The target is D,D-heptose 1,7-bisphosphate phosphatase.

Target sequence: MNKAVFLDRDGVINQLIVNPLTQEVESPNNPSELVILPGVIEALKKILKADYLLFIISNQPSYAKGKTSLENLFAVHDKLHSVFVENGILFSEYYYCYHHPEGIIPEYSIKCDCRKPGQKNVIDAIKKYNLDVNKSWFVGDQDMDIEFGKIAGTKTILIENELSISKRGKTNPDYFAKNLPQAVDIILKNES

Starting binder sequence: MSERAREDAERLVRRFKRQGGPDLRQVARTYAHMLSPEARAYFLARAREVLREEGIEPDDDLR

Co-folded model of the target and the binder:
């Protein structure tokens, strides 16, 4: 069986954006807003070197909510993927959910099993990649990520990103970390 | 299929045709996850055609 690290994207891999008009904390809505957090590339290389498979599981509702174009969301992902390829980092899968039940774009305004904490994507990954969830990790910056990981049966690390304070504090993660480099150090010290 | 769903799928097909690199199958799977459910099958059929033109066999996930 294989071991995996599942990652949320925003606030773990790339910077969260503060909307200057609303002061709301958001995902990047276009590729110019995509900024990789310090130390993330080297942290991802360490995970791969330790024989973990890498996955992203991320909710991306901005198109459904009318905040940006679908083309912009494609471009954000493509920019991120090109950075990984240029650095020799190979993810096994990127699982994005672009749906939101309260969106304004009808085709994307549905209730689905792929939006976290829904389990469709992690169940698919477990089957396809023959994963041992007991040796696998979920790293996120919100309570919903910890809830998702615990339901899936992974170990959990909560990233204490300053911009996501309002979205955490109601779950009991296995570990806390200030950023992904520290989370990877925890993972590598607790392999068993 | 709605006109929006078709337009979204066609935009993504055009973007997929511009992609290169070591794993076009993964790119196709990721793009399929981005689409509404009704557009997904349409995109996957078109992505399989592109993969075959590139000499790449689709895997089961792209069916």
């Amino acid at each position: 069986m294989n071991k995996a690290v599942f990652l949320d994207r925003d606030g773990v891999i790339n910077q969260l954006i503060v909307n200057p008009l609303t002061q709301e904390v958001e995902s990047p809505n276009n590729p110019s807003e995509l900024v990789i957090l310090p130390g993330v590339i080297e942290a991802l290389k360490k995970i791969l070197k330790a024989d973990y498979l890498l996955f992203i599981i991320s909710n991306q509702p901005s198109y459904a909510k009318g905040k940006t174009s679908l083309e912009n969301l494609f471009a954000v992902h493509d920019k991120l993927h090109s950075v990984f390829v240029e650095n020799g980092i190979l993810f096994s899968e990127y699982y994005y959910c672009y749906h939101h039940p309260e969106g304004i774009i009808p085709e994307y305004s549905i209730k689905c099993d792929c939006r976290k904490p829904g389990q469709k994507n992690v169940i698919d990954a477990i089957k396809k990649y023959n994963l041992d969830v007991n040796k696998s990790w979920f790293v996120g910056d919100q309570d919903m990520d910890i809830e998702f990981g615990k339901i899936a049966g992974t170990k959990t690390i909560l990233i204490e990103n300053e911009l996501s304070i309002s979205k955490r504090g109601k779950t009991n993660p296995d570990y806390f970390a200030k950023n992904l480099p520290q989370a990877v150090d925890i993972i590598l010290k607790n392999e068993s | 299929m709605s006109e929006r769903a078709r337009e979204d799928a066609e935009r993504l097909v055009r973007r997929f045709k511009r992609q290169g690199g070591p794993d076009l199958r993964q790119v196709a799977r990721t793009y399929a996850h981005m689409l509404s459910p009704e557009a997904r099958a349409y995109f996957l059929a078109r992505a399989r055609e592109v993969l075959r033109e590139e000499g790449i066999e689709p895997d089961d996930d792209l069916r």

Every structure and outcome here comes from computed predictions, not from measured affinities.

## Mutant 1: Ser36 and Ala45

Q: The binder's loop residue Ser36 rests on the target's Glu107 and Tyr108, while Ala45 in helix 3 has no steady contact. With serine 36 to alanine and alanine 45 to arginine, is the binder predicted to become less sticky?

A: No, stickier, and this becomes the parent sequence. Ala36 keeps the packing and a backbone hydrogen bond to Tyr108, while Arg45 finds no partner. The contacts do not explain the gain.

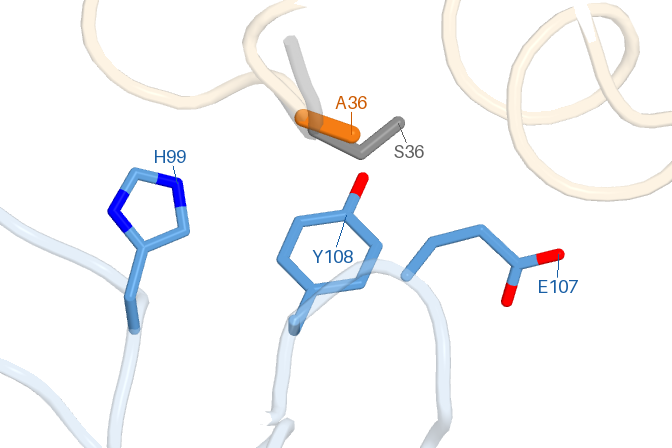
Serine 36 to alanine near the target's His99, Glu107 and Tyr108, with the old side chain gray, the new orange and target residues blue. These views use one predicted model apiece and draw its polar contacts as dashes; only those that persist from model to model count as bonds in the text.

## Mutant 2: Arg11

Q: Arg11 in helix 1 grazes the target's Glu71. Does arginine 11 to aspartate compromise predicted binding?

A: No, it roughly matches the parent, which stays. Asp11 makes no steady contact, and there was probably little to lose.

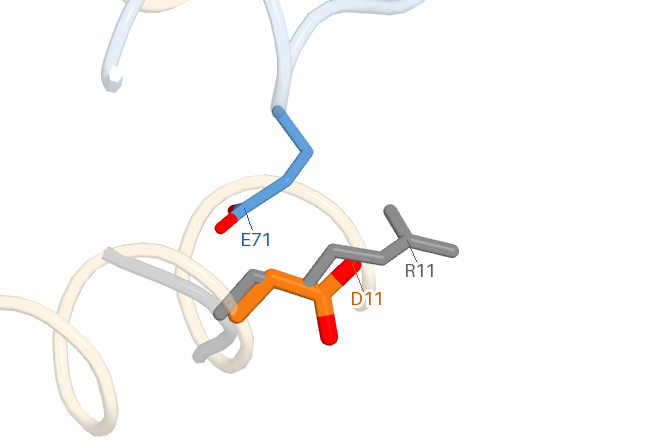
Arginine 11 to aspartate near the target's Glu71.

## Mutant 3: Asp8 and Tyr31

Q: Asp8 in helix 1 touches the target's Leu70 and hydrogen-bonds to Tyr108; Tyr31 in helix 2 hydrogen-bonds to its Asp78. What would you anticipate from aspartate 8 to tryptophan with tyrosine 31 to arginine?

A: A steep predicted decline, so both are dropped. The binder cannot be placed reliably. Tryptophan may be too bulky, or the tyrosine ring may be needed.

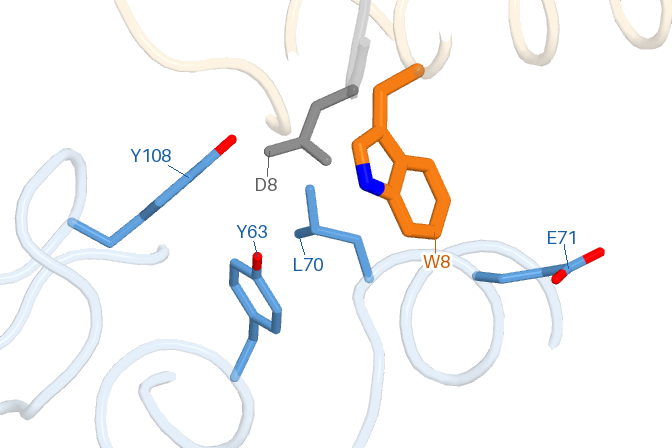
Aspartate 8 to tryptophan near the target's Tyr63, Leu70, Glu71 and Tyr108.

## Mutant 4: Asp8 and Ala36

Q: The binder's Asp8 and Ala36 both hydrogen-bond to the target's Tyr108. Is aspartate 8 to histidine with alanine 36 to serine neutral for predicted binding?

A: No, it is detrimental, and the parent stays. His8 trades Tyr108 for the target's Tyr63, which the binder's Arg4 releases, and Ser36 loses steady contact. Either swap could be responsible.

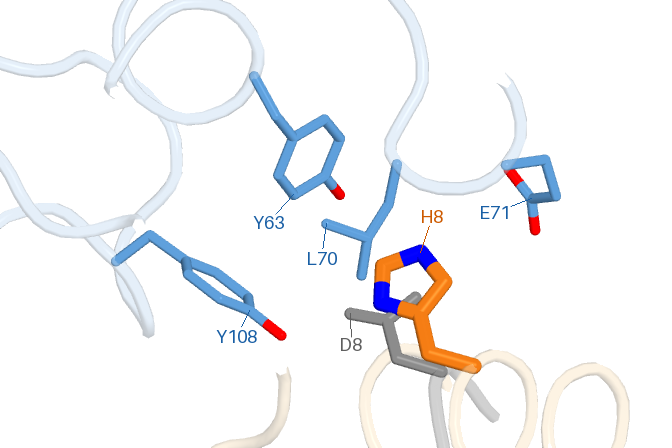
Aspartate 8 to histidine near the target's Tyr63, Leu70, Glu71 and Tyr108.

## Mutant 5: Asp23 and Asp61

Q: In the binder's loops, Asp23 brushes the target's Leu90 and Asp61 forms a salt bridge with its Lys128. With aspartate 23 to glutamine and aspartate 61 to glutamate, is predicted binding stronger or weaker?

A: About equal, so neither is kept. Gln23 settles against the target's His81 and Leu90 while Glu61 disengages, perhaps offsetting each other.

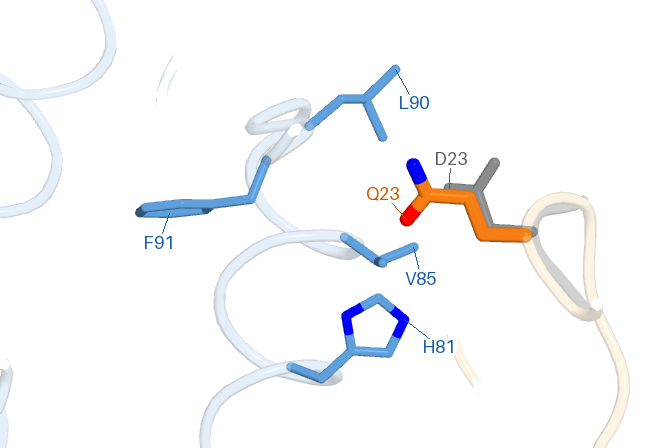
Aspartate 23 to glutamine near the target's His81, Val85, Leu90 and Phe91.

## Mutant 6: Arg15 and Leu35

Q: Arg15 in helix 1 lies on the target's Phe74 and Ala75 and forms salt bridges with Glu71 and Asp78. The binder's Leu35 skims the target's His99 and Tyr108. Do arginine 15 to methionine and leucine 35 to methionine make the modelled binder less sticky?

A: Yes, and both are dropped. Met15 preserves the packing, while Met35 remains marginal. The lost salt bridges are the likelier cause.

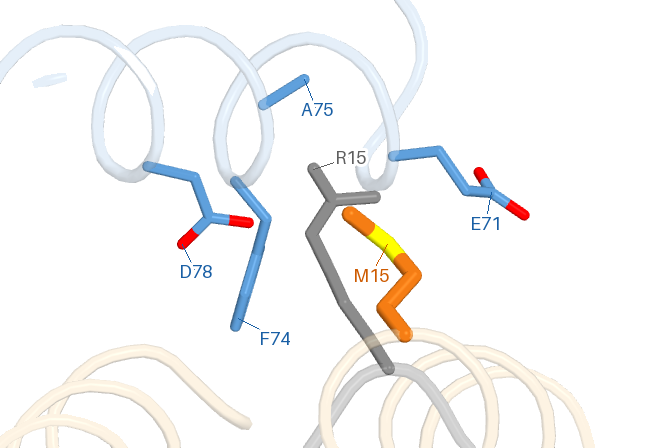
Arginine 15 to methionine near the target's Glu71, Phe74, Ala75 and Asp78.

## Mutant 7: Arg15

Q: Does arginine 15 to leucine alone, beside the target's Glu71, Phe74, Ala75 and Asp78, compromise predicted binding?

A: Yes, and Arg15 stays. Leu15 touches only Phe74, suggesting that hydrophobic packing cannot replace a positive charge beside these acids.

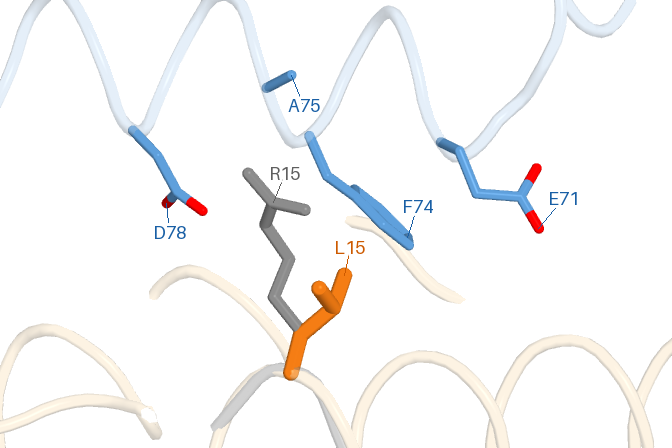
Arginine 15 to leucine near the target's Glu71, Phe74, Ala75 and Asp78.

## Mutant 8: Asp8

Q: The binder's Asp8 contacts the target's Leu70 and Tyr108. What would you anticipate from aspartate 8 to histidine alone?

A: A predicted decline, so the parent stays. His8 leans on the target's Tyr63 and Leu70 without hydrogen bonding, and the binder's Arg4 loses its bond to Tyr63. In this parent, the ring apparently does not repay those losses.

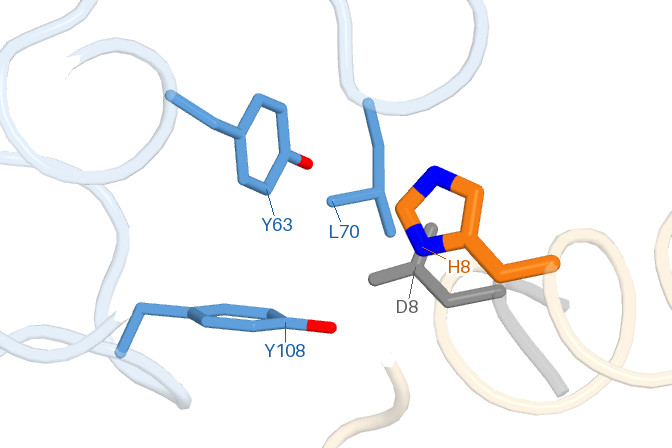
Aspartate 8 to histidine near the target's Tyr63, Leu70 and Tyr108.

## Mutant 9: Leu12

Q: Leu12 in helix 1 sits against the target's Phe74. Is leucine 12 to alanine neutral for predicted binding?

A: No, it is beneficial, and this becomes the parent. Ala12 still touches Phe74, while the binder's Asp8 and Gln19 gain hydrogen bonds to the target's Tyr63 and Asp78, respectively. A smaller side chain may let the helix sit closer.

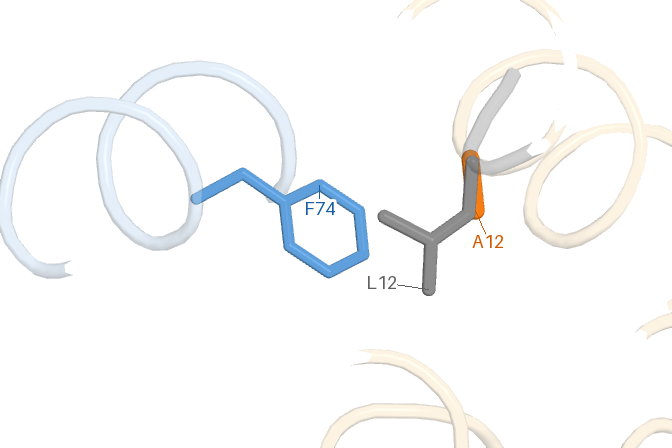
Leucine 12 to alanine beside the target's Phe74.

## Mutant 10: Glu7

Q: Glu7 in helix 1 has no steady target contact. With glutamate 7 to arginine, is predicted binding stronger or weaker?

A: Neither, and Glu7 stays. Arg7 also finds no partner, so the charge reversal probably falls outside the interface.

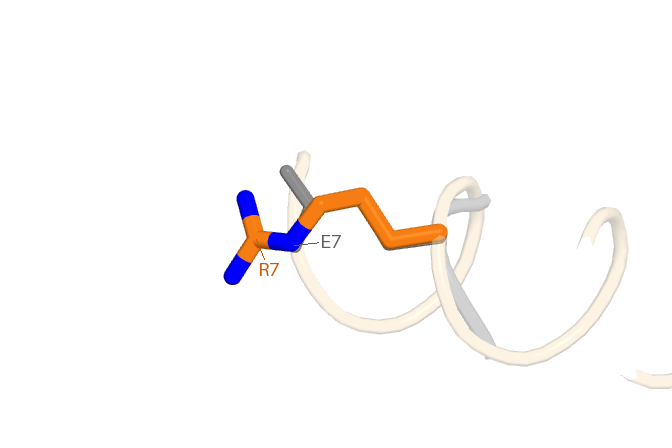
Glutamate 7 to arginine, with no target residue close enough to draw.

## Mutant 11: Ser2 and Arg4

Q: The binder's Ser2 hydrogen-bonds to the target's Glu107. Arg4, in helix 1, forms a salt bridge with that acid and contacts the target's Tyr63 and Ile105. Do serine 2 to glutamine and arginine 4 to histidine make the modelled binder less sticky?

A: Yes, and both are dropped. Gln2 disengages and His4, shorter and mostly uncharged, only brushes Glu107. That likely loosens this end of the binder.

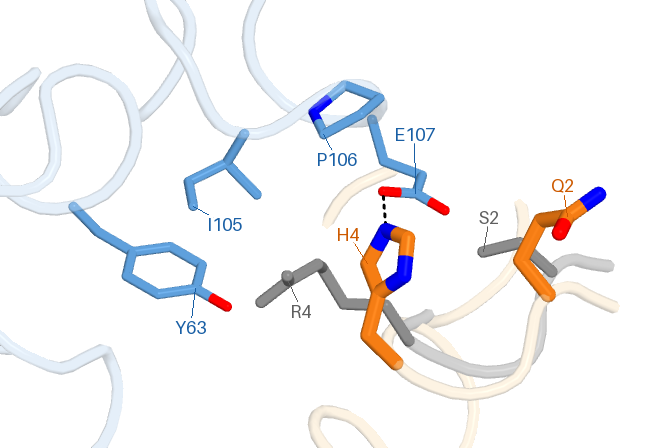
Serine 2 to glutamine and arginine 4 to histidine near the target's Tyr63, Ile105, Pro106 and Glu107.

## Mutant 12: Arg4 and Asp61

Q: The binder's Arg4 and Asp61 pair with the target's Glu107 and Lys128, respectively. Does arginine 4 to glutamate with aspartate 61 to glutamate compromise predicted binding?

A: Yes, severely, and the parent stays. Glu61 keeps its salt bridge, but Glu4 faces Glu107, and the binder's Asp8 loses its hydrogen bonds. Repulsion at position 4 is the likely cause.

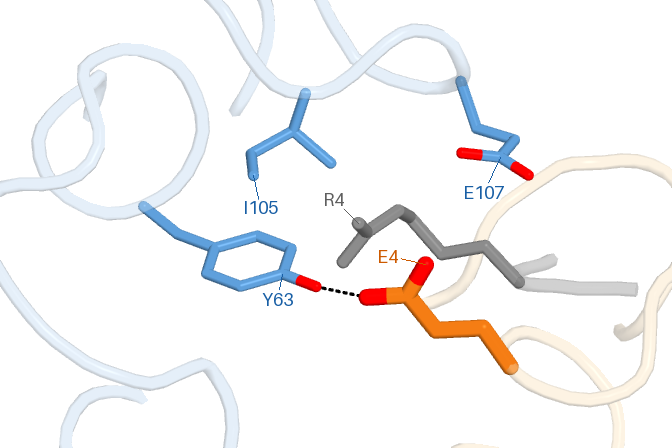
Arginine 4 to glutamate near the target's Tyr63, Ile105 and Glu107.

## Mutant 13: Asp8 and His33

Q: The binder's Asp8 now hydrogen-bonds to the target's Tyr63 and Tyr108, and His33 in helix 2 rests on its Tyr95. What would you anticipate from aspartate 8 to histidine with histidine 33 to arginine?

A: A large predicted improvement, giving a new parent. Arg33 keeps Tyr95, adds a salt bridge to the target's Glu93 and hydrogen-bonds to the Tyr94 backbone. His8 bonds to Tyr63 and touches Leu70, and the binder's Asp59 gains a salt bridge to the target's Lys128. Since His8 alone hurt earlier, Arg33 may drive the gain, but it is not tested alone and the parent has changed.

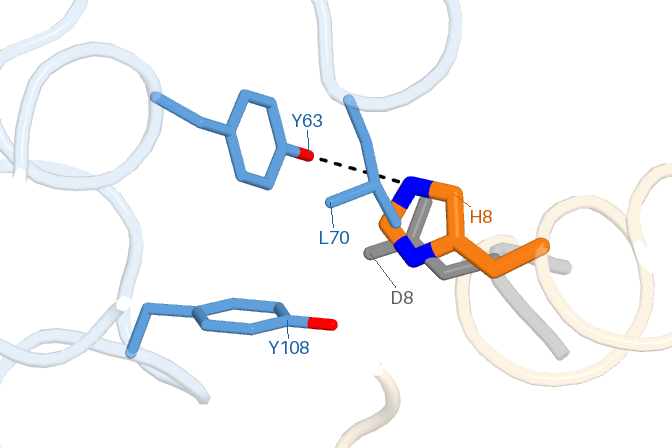
Aspartate 8 to histidine near the target's Tyr63, Leu70 and Tyr108.

## Mutant 14: Ala12 and Asp59

Q: The binder's Ala12 meets the target's Phe74, and its loop residue Asp59 pairs with the target's Lys128. Is alanine 12 to glutamate with aspartate 59 to tyrosine neutral for predicted binding?

A: No, it is highly detrimental, and both are dropped. Glu12 puts a larger, charged group against Phe74, and Tyr59 forfeits the salt bridge. Both plausibly contribute.

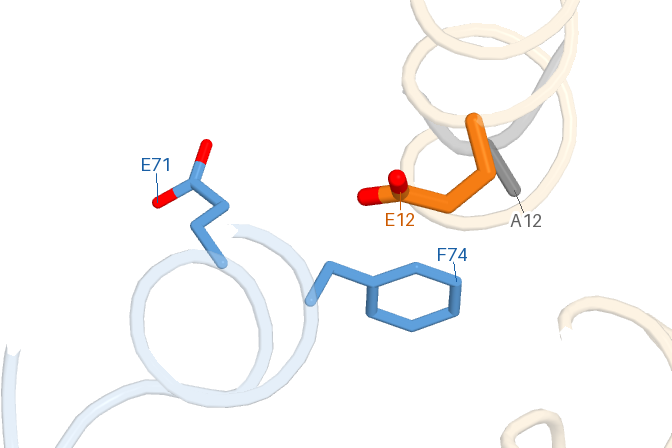
Alanine 12 to glutamate near the target's Glu71 and Phe74.

## Mutant 15: Asp23 and Val27

Q: The binder's Asp23 skims the target's His81, Val85 and Leu90, and Val27 in helix 2 grazes His81. With aspartate 23 to glutamine and valine 27 to threonine, is predicted binding stronger or weaker?

A: About equal, so the parent stays. Gln23 again lies against His81 and Leu90, while Thr27 remains marginal. Extra contact here seems to earn little.

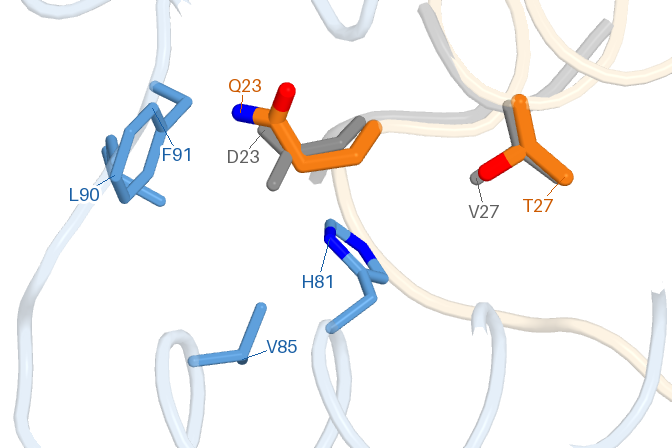
Aspartate 23 to glutamine and valine 27 to threonine near the target's His81, Val85, Leu90 and Phe91.

## Mutant 16: Arg11

Q: The binder's Arg11 now forms a salt bridge with the target's Glu71. Does arginine 11 to aspartate make the modelled binder less sticky?

A: No, about equally sticky, and Arg11 stays. Asp11 sits near Glu71's like charge, but the binder's Arg15 gains a hydrogen bond to that residue's backbone. The salt bridge appears dispensable.

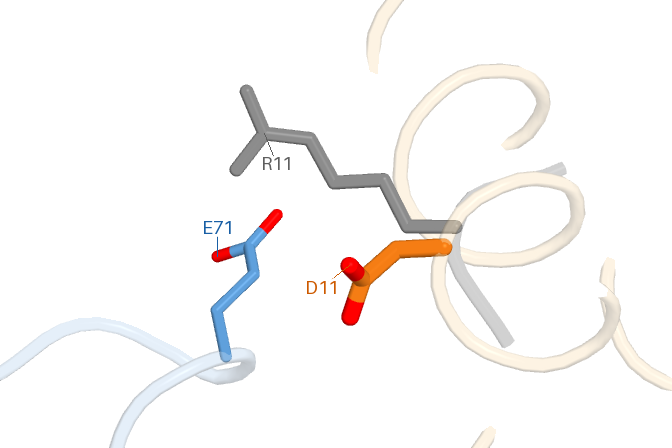
Arginine 11 to aspartate near the target's Glu71.

## Mutant 17: Arg15

Q: The binder's Arg15 covers the target's Phe74 and Ala75 and pairs with Asp78. Does arginine 15 to threonine compromise predicted binding?

A: Yes, and it is dropped. Thr15 hardly reaches Asp78. Like methionine and leucine, it lacks the positive charge this site seems to need.

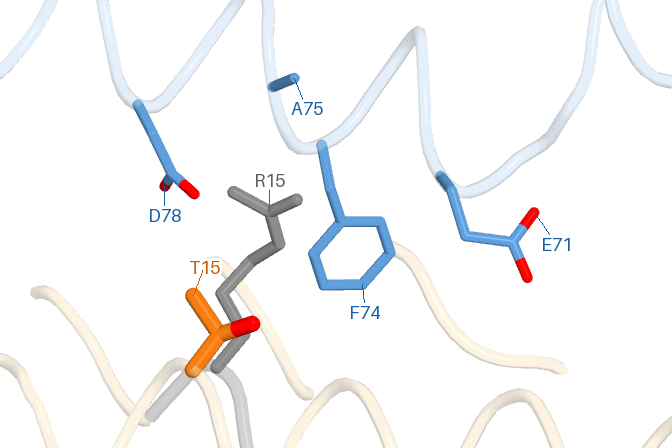
Arginine 15 to threonine near the target's Glu71, Phe74, Ala75 and Asp78.

## What the predictions favor

The best design is mutant 13, with a confidently modelled interface and far better predicted binding than the start. It carries the swaps to His8, Ala12, Arg33, Ala36 and Arg45.

Final binder sequence: MSERAREHAERAVRRFKRQGGPDLRQVARTYARMLAPEARAYFLRRAREVLREEGIEPDDDLR

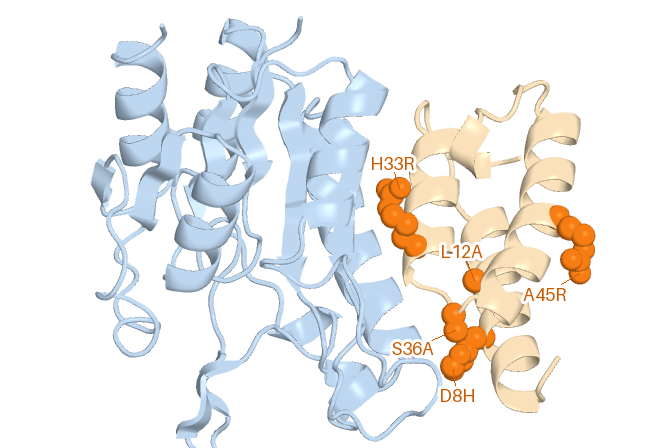
The final complex, target pale blue and binder pale orange, with changed side chains as orange spheres.

The predictions favor arginines at binder positions 4, 15 and 33, facing the target's Glu107, Asp78 and Glu93, with Arg15 the most directly tested. Between these charges, a small Ala12 suits the target's Phe74. The binder's Thr30 and Met34, never varied, cover the target's His77 and Tyr96, while Tyr31 bonds to its Asp78.

At the edges, the best model has the binder's Asp59 and Asp61 facing the target's Lys128, and Ala36 bonding through its backbone to the target's Tyr108. Binder position 8 takes a hydrogen-bonding side chain near the target's Tyr63, though histidine pays off only alongside Ala12 and Arg33. Binder positions 7, 11, 23 and 27 tolerate the swaps tried.

The predictions argue against an uncharged residue at binder position 15, an acid at 4, larger side chains at 12, and Trp8 combined with Arg31.